User: Which surface does this nanobody cover on its target, an anti-sigma factor antagonist from an Armatimonadota bacterium?

Target: MNFSVETYRLENGMPVVKLGGEVDVYTTPKMKEQLASLIESGSQRIAVDLSEVNYFDSTALGALIGALRRVKEQEGSILVIGAQPRVRRVFEVTGLDGVFEMYESADQVSKL

Starting nanobody: QVQLQESGGGLVQAGGSLRLSCAASGSINDDAVMGWYRQAPGKEREFVAAIIDKILGNYADSVKGRFTISRDNAKNTVYLQMNSLKPEDTAVYYCAVLGFGDLGQIYWGQGTQVTVSS

Co-folded model of the target and the binder:
Amino acid sequence: MNFSVETYRLENGMPVVKLGGEVDVYTTPKMKEQLASLIESGSQRIAVDLSEVNYFDSTALGALIGALRRVKEQEGSILVIGAQPRVRRVFEVTGLDGVFEMYESADQVSKL
Amino acid sequence: QVQLQESGGGLVQAGGSLRLSCAASGSINDDAVMGWYRQAPGKEREFVAAIIDKILGNYADSVKGRFTISRDNAKNTVYLQMNSLKPEDTAVYYCAVLGFGDLGQIYWGQGTQVTVSS
């Protein structure tokens, strides 16, 4: 399965980092680069779309936690879109499904 | 490799307080997730509270307002202050660390018993 990363904006202007495939120790740096770029350019609310992600481990989760810490310094948030059951379980086992704002679809986030 | 040692469990009357401690050995950075989980007899282990840095905390709904998690990064220690304890809080409490850079590894402590009598 091929890893992919794409950054775009929803109709309400919120940036989205959309990932596909496996997010692990080898591919997480690309996700981190996109998140860091958005944070450094002033984004306070960033959505991460995991709807096409089939593997997401603790390395990937750690990168999201780091991004969350950075946006929280400016009262921002990280929103997670479309986590499939196996991926959602990573958040549930760690209790972080209550820390990240979890949504099923980009449509839900575009109404914010 | 991370090793965890919990302390502070015991027997307490309903309405009372306990403070759990979990000291971690080995290299743990400030971005590591440290948390508390509990397992009552005949039930699955459940999330209680987690902290991602000394500032950010997350809590299970059943403990919000009563439990406070905190972290001393200099001592690599996480604490759980448990106030207004209820018999339903009776469980073995486990400390856990999710280490950055480890491929999905969660490090668990041995657990400490908390018993809340009515």

Model: It covers a largely helical patch mixing hydrophobic, small polar and basic side chains. Every structure and binding change here is computed, with no measurement to confirm it. Numbering is sequential along each chain, not an antibody scheme. Swapped residues are the binder's; those they touch are the target's. The baseline is the best design so far.

User: The first trial is Asp53→Ser, Lys54→Glu and Asn58→Ser in CDR2, with Leu103→Val in CDR3. Asp53 salt-bridges Arg69, and Asn58 hydrogen-bonds to Gly95's backbone. Does the variant bind more tightly?

Model: No, predicted binding is essentially unchanged, so the baseline stays. Both interactions disappear, suggesting neither is indispensable here.

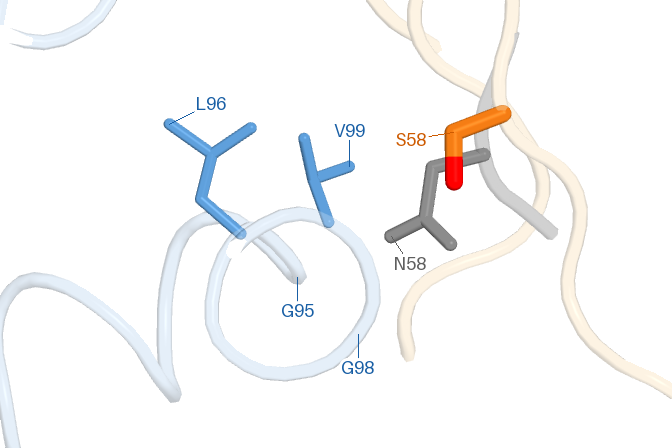
Asn58→Ser near target Gly95 and Val99, with the old side chain gray, the new orange and target residues blue. Only one of the repeated predictions is pictured each time, with dashes for its possible hydrogen bonds; the text counts only contacts that most of the models share.

User: Classify Asp31→Trp, Asn58→Gln, Leu98→Asn and Asp102→Ser: enhancing, neutral or detrimental? Asp31, in CDR1, salt-bridges Arg69; Leu98, in CDR3, rests against Ser58 and Leu61.

Model: Detrimental, by prediction. No reliable pose emerges, but losing both a charge pair and a hydrophobic contact may be responsible.

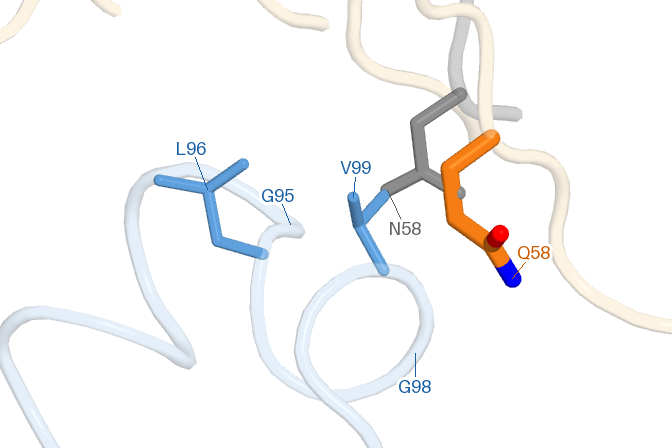
Asn58→Gln near target Gly95 and Val99.

User: Explain what Val33→Trp and Gly99→Leu do. Val33, in CDR1, grazes Ile65 and Leu96; Gly99 grazes Ser58.

Model: They leave predicted binding about the same. Tryptophan settles against Thr94 and Leu96, leucine finds no lasting partner, and the binder shifts, perhaps offsetting the added packing.

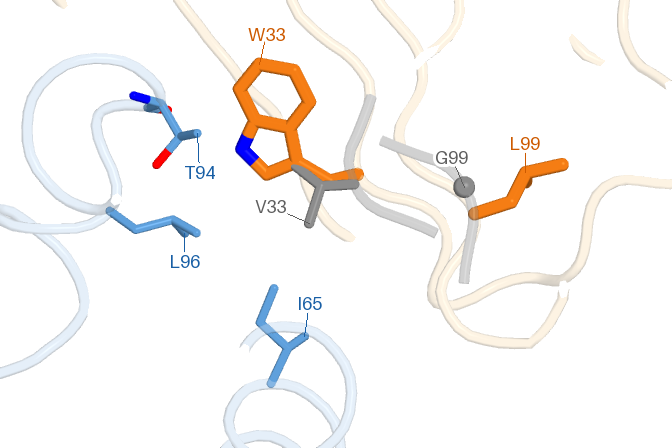
Val33→Trp and Gly99→Leu with target Ile65, Thr94 and Leu96.

User: Do Asp30→Glu, Ile55→Asn, Leu56→Ile and Asp102→Pro improve recognition? The first two lack stable contacts, Leu56 meets Leu68, and Asp102 brushes Ser58.

Model: Yes, predicted recognition improves, making this the baseline. In a shifted pose, Ile56 lies against Arg69 and Lys72, Pro102 meets Val25, and binder Gly101's backbone hydrogen-bonds to Thr59. Proline may stiffen CDR3, though no swap can be credited alone.

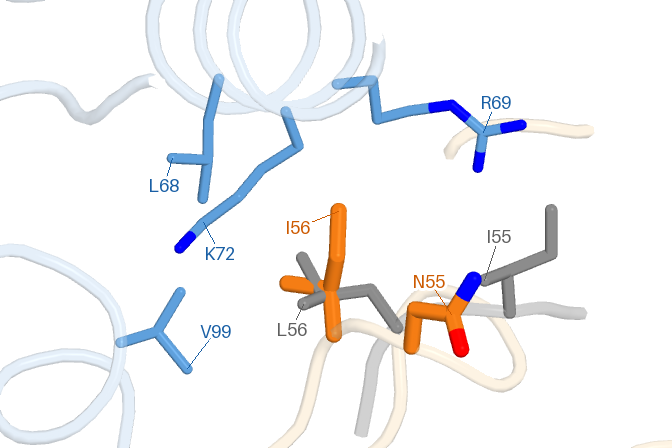
Leu56→Ile and Ile55→Asn near target Leu68, Arg69 and Lys72.

User: Is binding tighter with Asp31→Phe and Ile52→Glu? Asp31 pairs with Arg69; Ile52, in CDR2, presses against Ile65 and Arg69.

Model: No, predicted binding is far weaker, with no dependable pose. Phenylalanine cannot form the salt bridge, and burying glutamate beside hydrophobic Ile65 is probably costly.

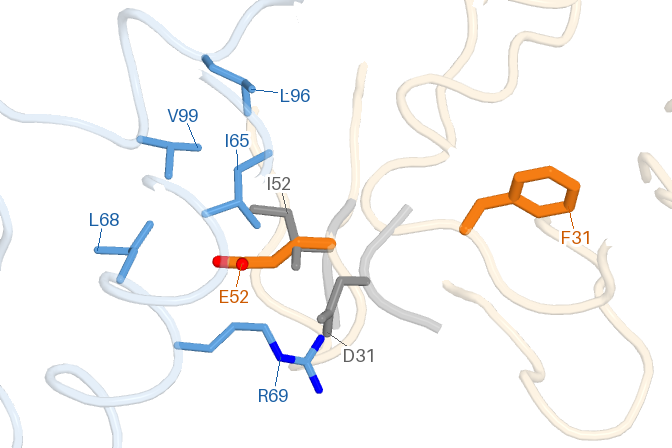
Ile52→Glu and Asp31→Phe, laid onto the baseline pose, near target Ile65 and Arg69.

User: How would you classify Gly99→Tyr with Phe100→Leu? Gly99 skims Ser58, while Phe100 covers Ser58, Leu61, Gly62 and Ile65.

Model: Neutral in the prediction. Tyrosine makes no lasting contact, leucine retains Gly62 and Ile65, and binder Ile52 gains Leu96, possibly compensating for the missing ring.

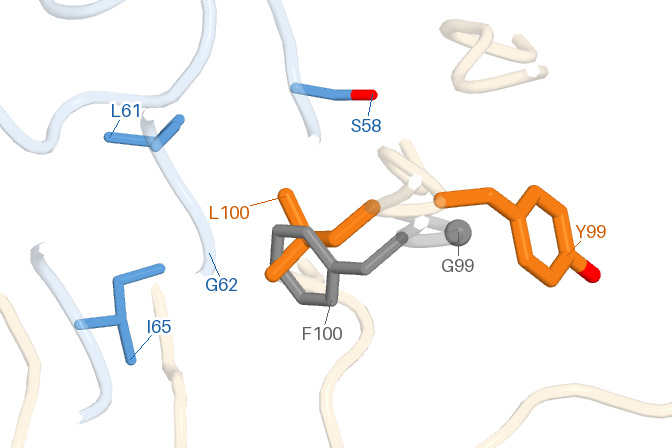
Phe100→Leu and Gly99→Tyr near target Leu61, Gly62 and Ile65.

User: What do Ile52→Tyr and Pro102→Val do? Ile52 sits against Ile65 and Arg69, and Pro102 against Val25.

Model: They greatly impair predicted binding, and the pose is uncertain. Tyrosine may be too bulky, or CDR3 may need proline's rigidity.

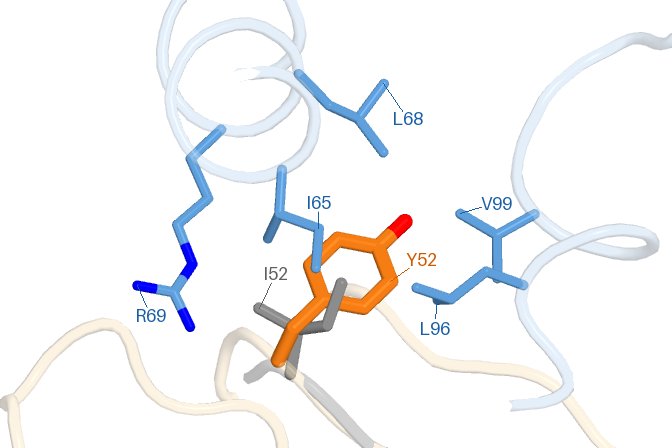
Ile52→Tyr near target Ile65, Arg69 and Leu96.

User: Does recognition improve with Asp31→Trp, Ile52→Lys, Ile56→Phe and Leu98→Arg? The first three original residues all contact Arg69; Leu98 now touches Thr94.

Model: No, predicted recognition worsens sharply. There is no trustworthy pose, but removing an acid and adding two positive charges probably suits this basic patch poorly.

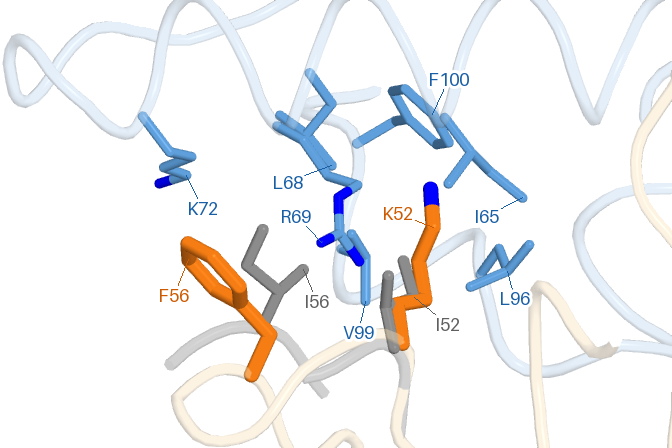
Ile56→Phe and Ile52→Lys, laid onto the baseline pose, near target Ile65, Arg69 and Lys72.

User: Do Asp31→Leu, Asn58→Asp, Phe100→Tyr and Gly101→Ile tighten binding? The original residues' partners include Arg69, Gly95, Leu61 and Thr59, respectively.

Model: No, computed binding is much weaker. Isoleucine might distort the backbone where glycine approaches the target, but without a credible pose the cause stays open.

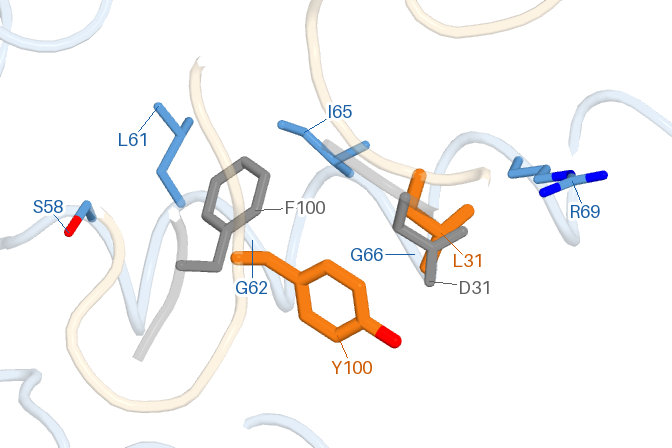
Phe100→Tyr and Asp31→Leu near target Leu61, Ile65 and Arg69.

User: Classify Gly57→Tyr with Phe100→Ala. Gly57 grazes Val99, and Phe100 lies along the target helix from Ser58 to Ile65.

Model: Neutral, as modelled. Tyrosine only brushes Val99, alanine loses the ring's contacts, and binder Gly101 loses its bond to Thr59. The contacts don't explain this tolerance.

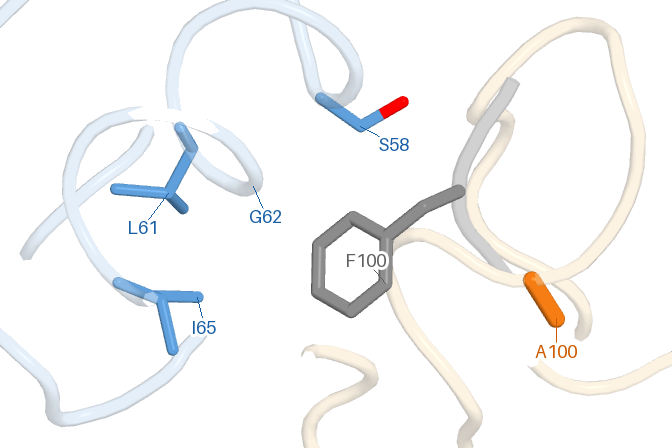
Phe100→Ala near target Ser58, Leu61, Gly62 and Ile65.

User: Explain the effect of Asn58→Arg and Gly101→Leu. Asn58 bonds to Gly95 and touches Gly98; Gly101 bonds to Thr59.

Model: They severely impair predicted binding, leaving no convincing pose. Both sites lie close against the target and may lack room for larger side chains.

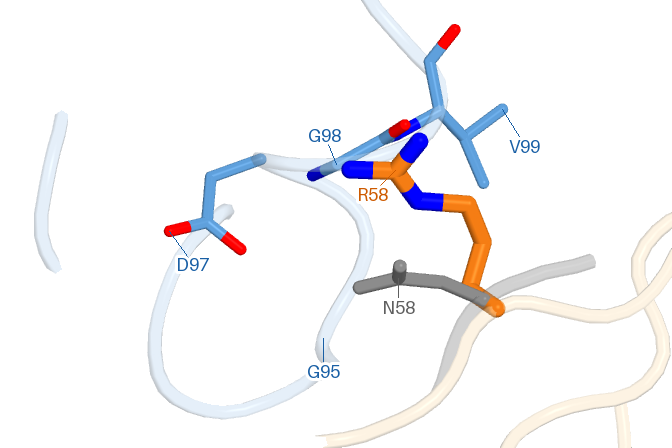
Asn58→Arg, laid onto the baseline pose, near target Gly95, Asp97 and Gly98.

User: Do Asp53→Glu, Ile56→Thr, Gly57→Ala and Asn58→Asp improve recognition? This CDR2 stretch contacts Arg69, Lys72, Gly95 and Gly98, and skims Val99.

Model: No, predicted recognition is far worse, with the pose unresolved. Threonine offers less hydrophobic surface, and the new aspartate may repel target Asp97.

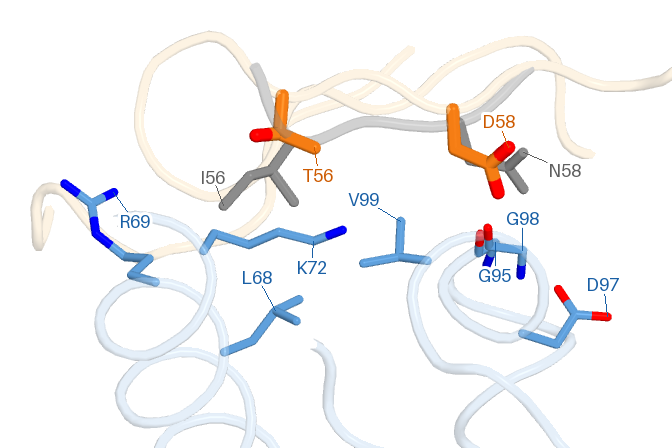
Ile56→Thr and Asn58→Asp, laid onto the baseline pose, near target Lys72, Gly95 and Asp97.

User: Does the variant with Gly57→Met and Gly104→Leu bind more tightly? These glycines lightly touch Val99 and Ser58, respectively.

Model: Yes, predicted binding is far tighter, and this becomes the baseline. Leu104 nestles against Ser58 and Thr94, its backbone hydrogen-bonding to Ser58, while binder Gly101 gains a backbone-to-backbone bond with Thr59. Met57 only grazes Val99, so leucine filling a gap seems the likelier cause, though neither swap is tested alone.

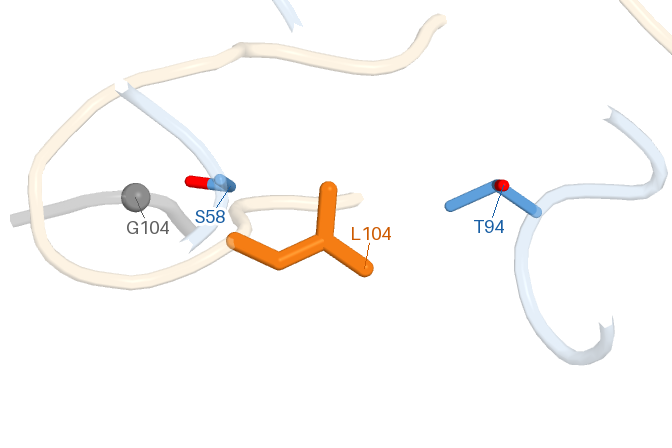
Gly104→Leu near target Ser58 and Thr94.

User: Are Ile52→Val and Asn58→Ser enhancing, neutral or detrimental? Ile52 touches Ile65, Arg69 and Leu96; Asn58 bonds to Gly95 and meets Gly98.

Model: Enhancing, by prediction, so both join the baseline. Serine keeps asparagine's contacts. Val52 still touches Ile65 and Arg69, and the backbones of binder Val52 and Asp31 now hydrogen-bond to Arg69, replacing Asp31's salt bridge. The smaller valine may let that arginine reach the backbone.

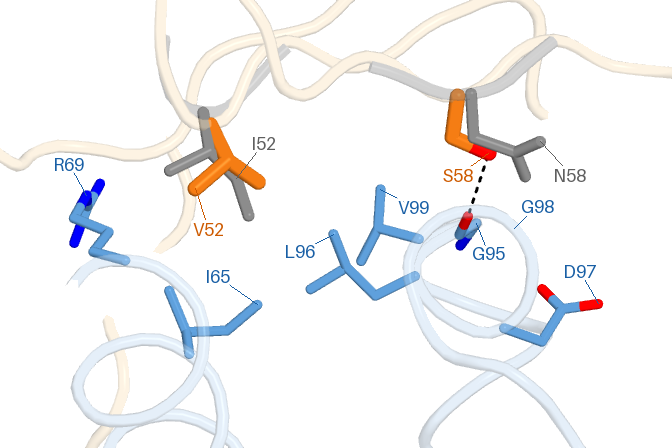
Ile52→Val and Asn58→Ser near target Ile65, Arg69 and Gly95.

User: What do Asp53→Trp and Gly101→Asn do? Asp53 now lacks a stable partner; Gly101's backbone bonds to target Ser58 and Thr59.

Model: They strongly impair predicted binding. Asn101 bonds to target Ser58 but not Thr59. Trp53 leans on Arg69, which regains its salt bridge with binder Asp31 but loses both backbone bonds. Either disruption could be responsible.

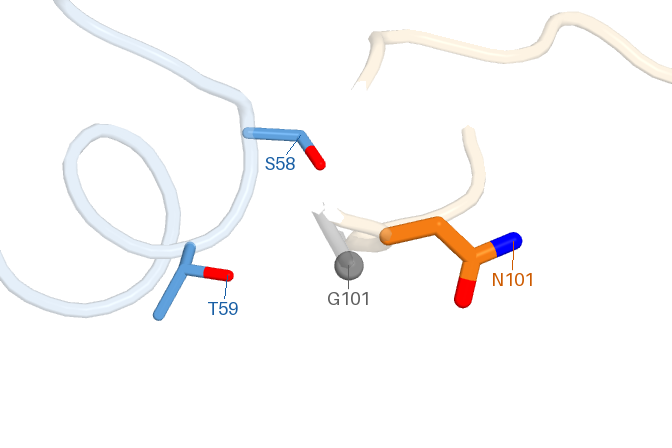
Gly101→Asn near target Ser58 and Thr59.

User: Is recognition better with Phe100→Ser and Leu104→His? Phe100 covers target Ser58, Leu61, Gly62 and Leu96; Leu104 meets target Ser58 and Thr94.

Model: No, modelled recognition worsens greatly. The binder shifts, Ser100 merely brushes target Ser58, His104 moves to Val25, and target Arg69 trades backbone bonds for salt bridges. Polar replacements probably cover this hydrophobic surface poorly.

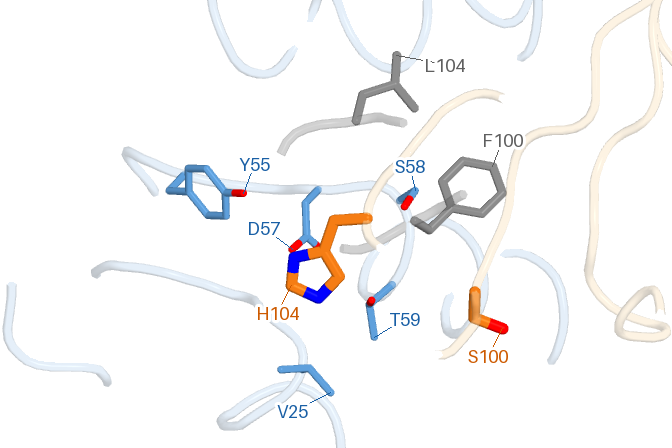
Leu104→His and Phe100→Ser near target Val25 and Ser58, with the old binder laid onto the new pose.

User: Do Ser58→Asp and Phe100→Leu give tighter binding? Binder Ser58 bonds to Gly95, and Phe100 spans Leu61, Gly62 and Leu96.

Model: No, binding is expected to be far weaker. Asp58 loses that bond and sits near target Asp97, while Leu100 keeps only Gly62. Since Phe100→Leu is tolerated on an earlier baseline, charge repulsion is the stronger suspect.

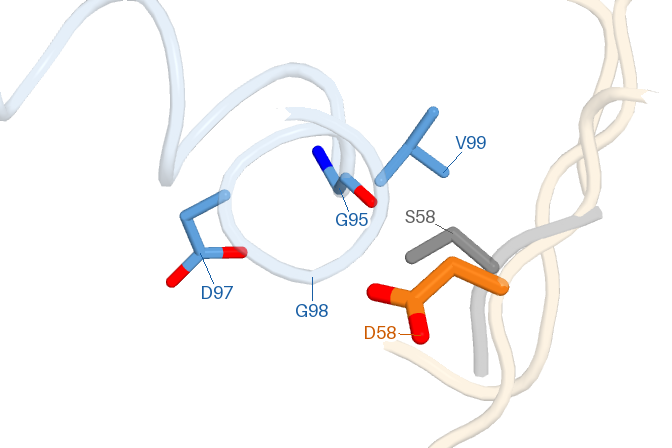
Binder Ser58→Asp near target Gly95 and Asp97.

User: Classify Phe100→Arg with Pro102→Ser. Phe100 lies over the Leu61 patch, and Pro102 against Val25.

Model: Strongly detrimental, as computed. Both replacements make only glancing contacts, and binder Leu104 loses Thr94, suggesting that CDR3's hydrophobic packing loosens.

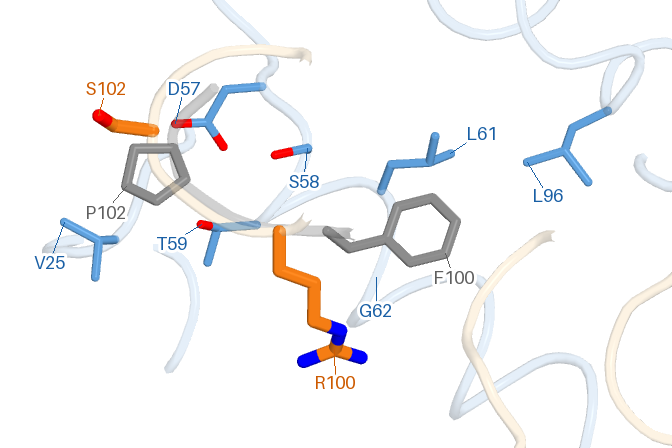
Phe100→Arg and Pro102→Ser near target Val25, Ser58 and Leu61.

User: Explain what Val33→Phe, Met57→Phe, Phe100→Met and Leu104→Tyr do. Val33 and Met57 touch the target lightly; Phe100's partners include Leu61, and Leu104's include Thr94.

Model: They impair predicted binding severely. Phe33 meets Thr94 and Leu96, Met100 meets Gly62 and Ile65, and Tyr104 leaves Thr94 for Thr59 and Gly62. The added rings may push the binder into a poorer fit.

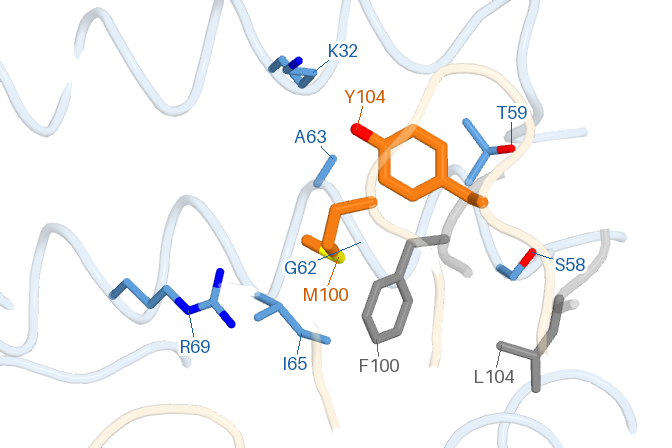
Leu104→Tyr and Phe100→Met near target Thr59, Gly62 and Ile65, with the old binder laid onto the new pose.

User: Which design is best overall, and what does this target want?

Model: The best carries Asp30→Glu, Ile52→Val, Ile55→Asn, Leu56→Ile, Gly57→Met, Asn58→Ser, Asp102→Pro and Gly104→Leu, and is predicted to bind far better than the start.

Final nanobody: QVQLQESGGGLVQAGGSLRLSCAASGSINEDAVMGWYRQAPGKEREFVAAIVDKNIMSYADSVKGRFTISRDNAKNTVYLQMNSLKPEDTAVYYCAVLGFGPLLQIYWGQGTQVTVSS

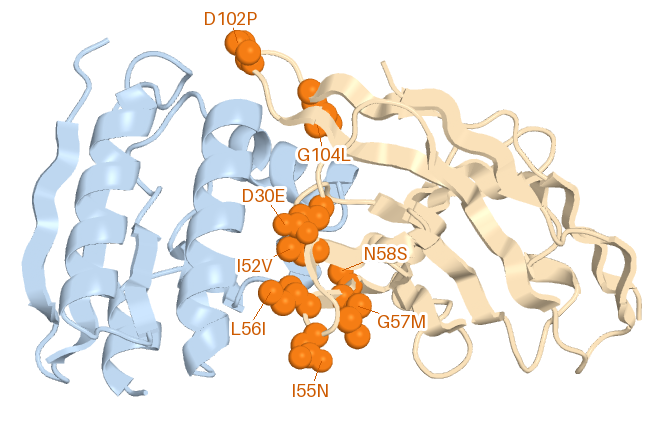
The final complex, with the target pale blue, the binder pale orange and changed side chains as orange spheres.

In CDR3, the predictions favor leucine at 104 against target Ser58 and Thr94, proline at 102 against Val25, and glycine at 101 for backbone bonds to target Ser58 and Thr59. Binder Phe100 covers Leu61 and Leu96, although an earlier baseline tolerates leucine or alanine there.

In CDR2, they favor a compact hydrophobic residue at 52 against Ile65, isoleucine at 56 along Leu68, Arg69 and Lys72, and a small, neutral hydrogen-bonding residue at 58 for Gly95. Target Arg69 is held by the binder's backbone at 31 and 52. Framework Tyr37 and Phe47, never varied, cover target Val93 through Gly95.

The predictions disfavor charge or bulk at binder position 52, aspartate at 58, larger residues at 101, and polar replacement of several CDR3 packing residues at once. Because every trial combines swaps, each preference remains an inference.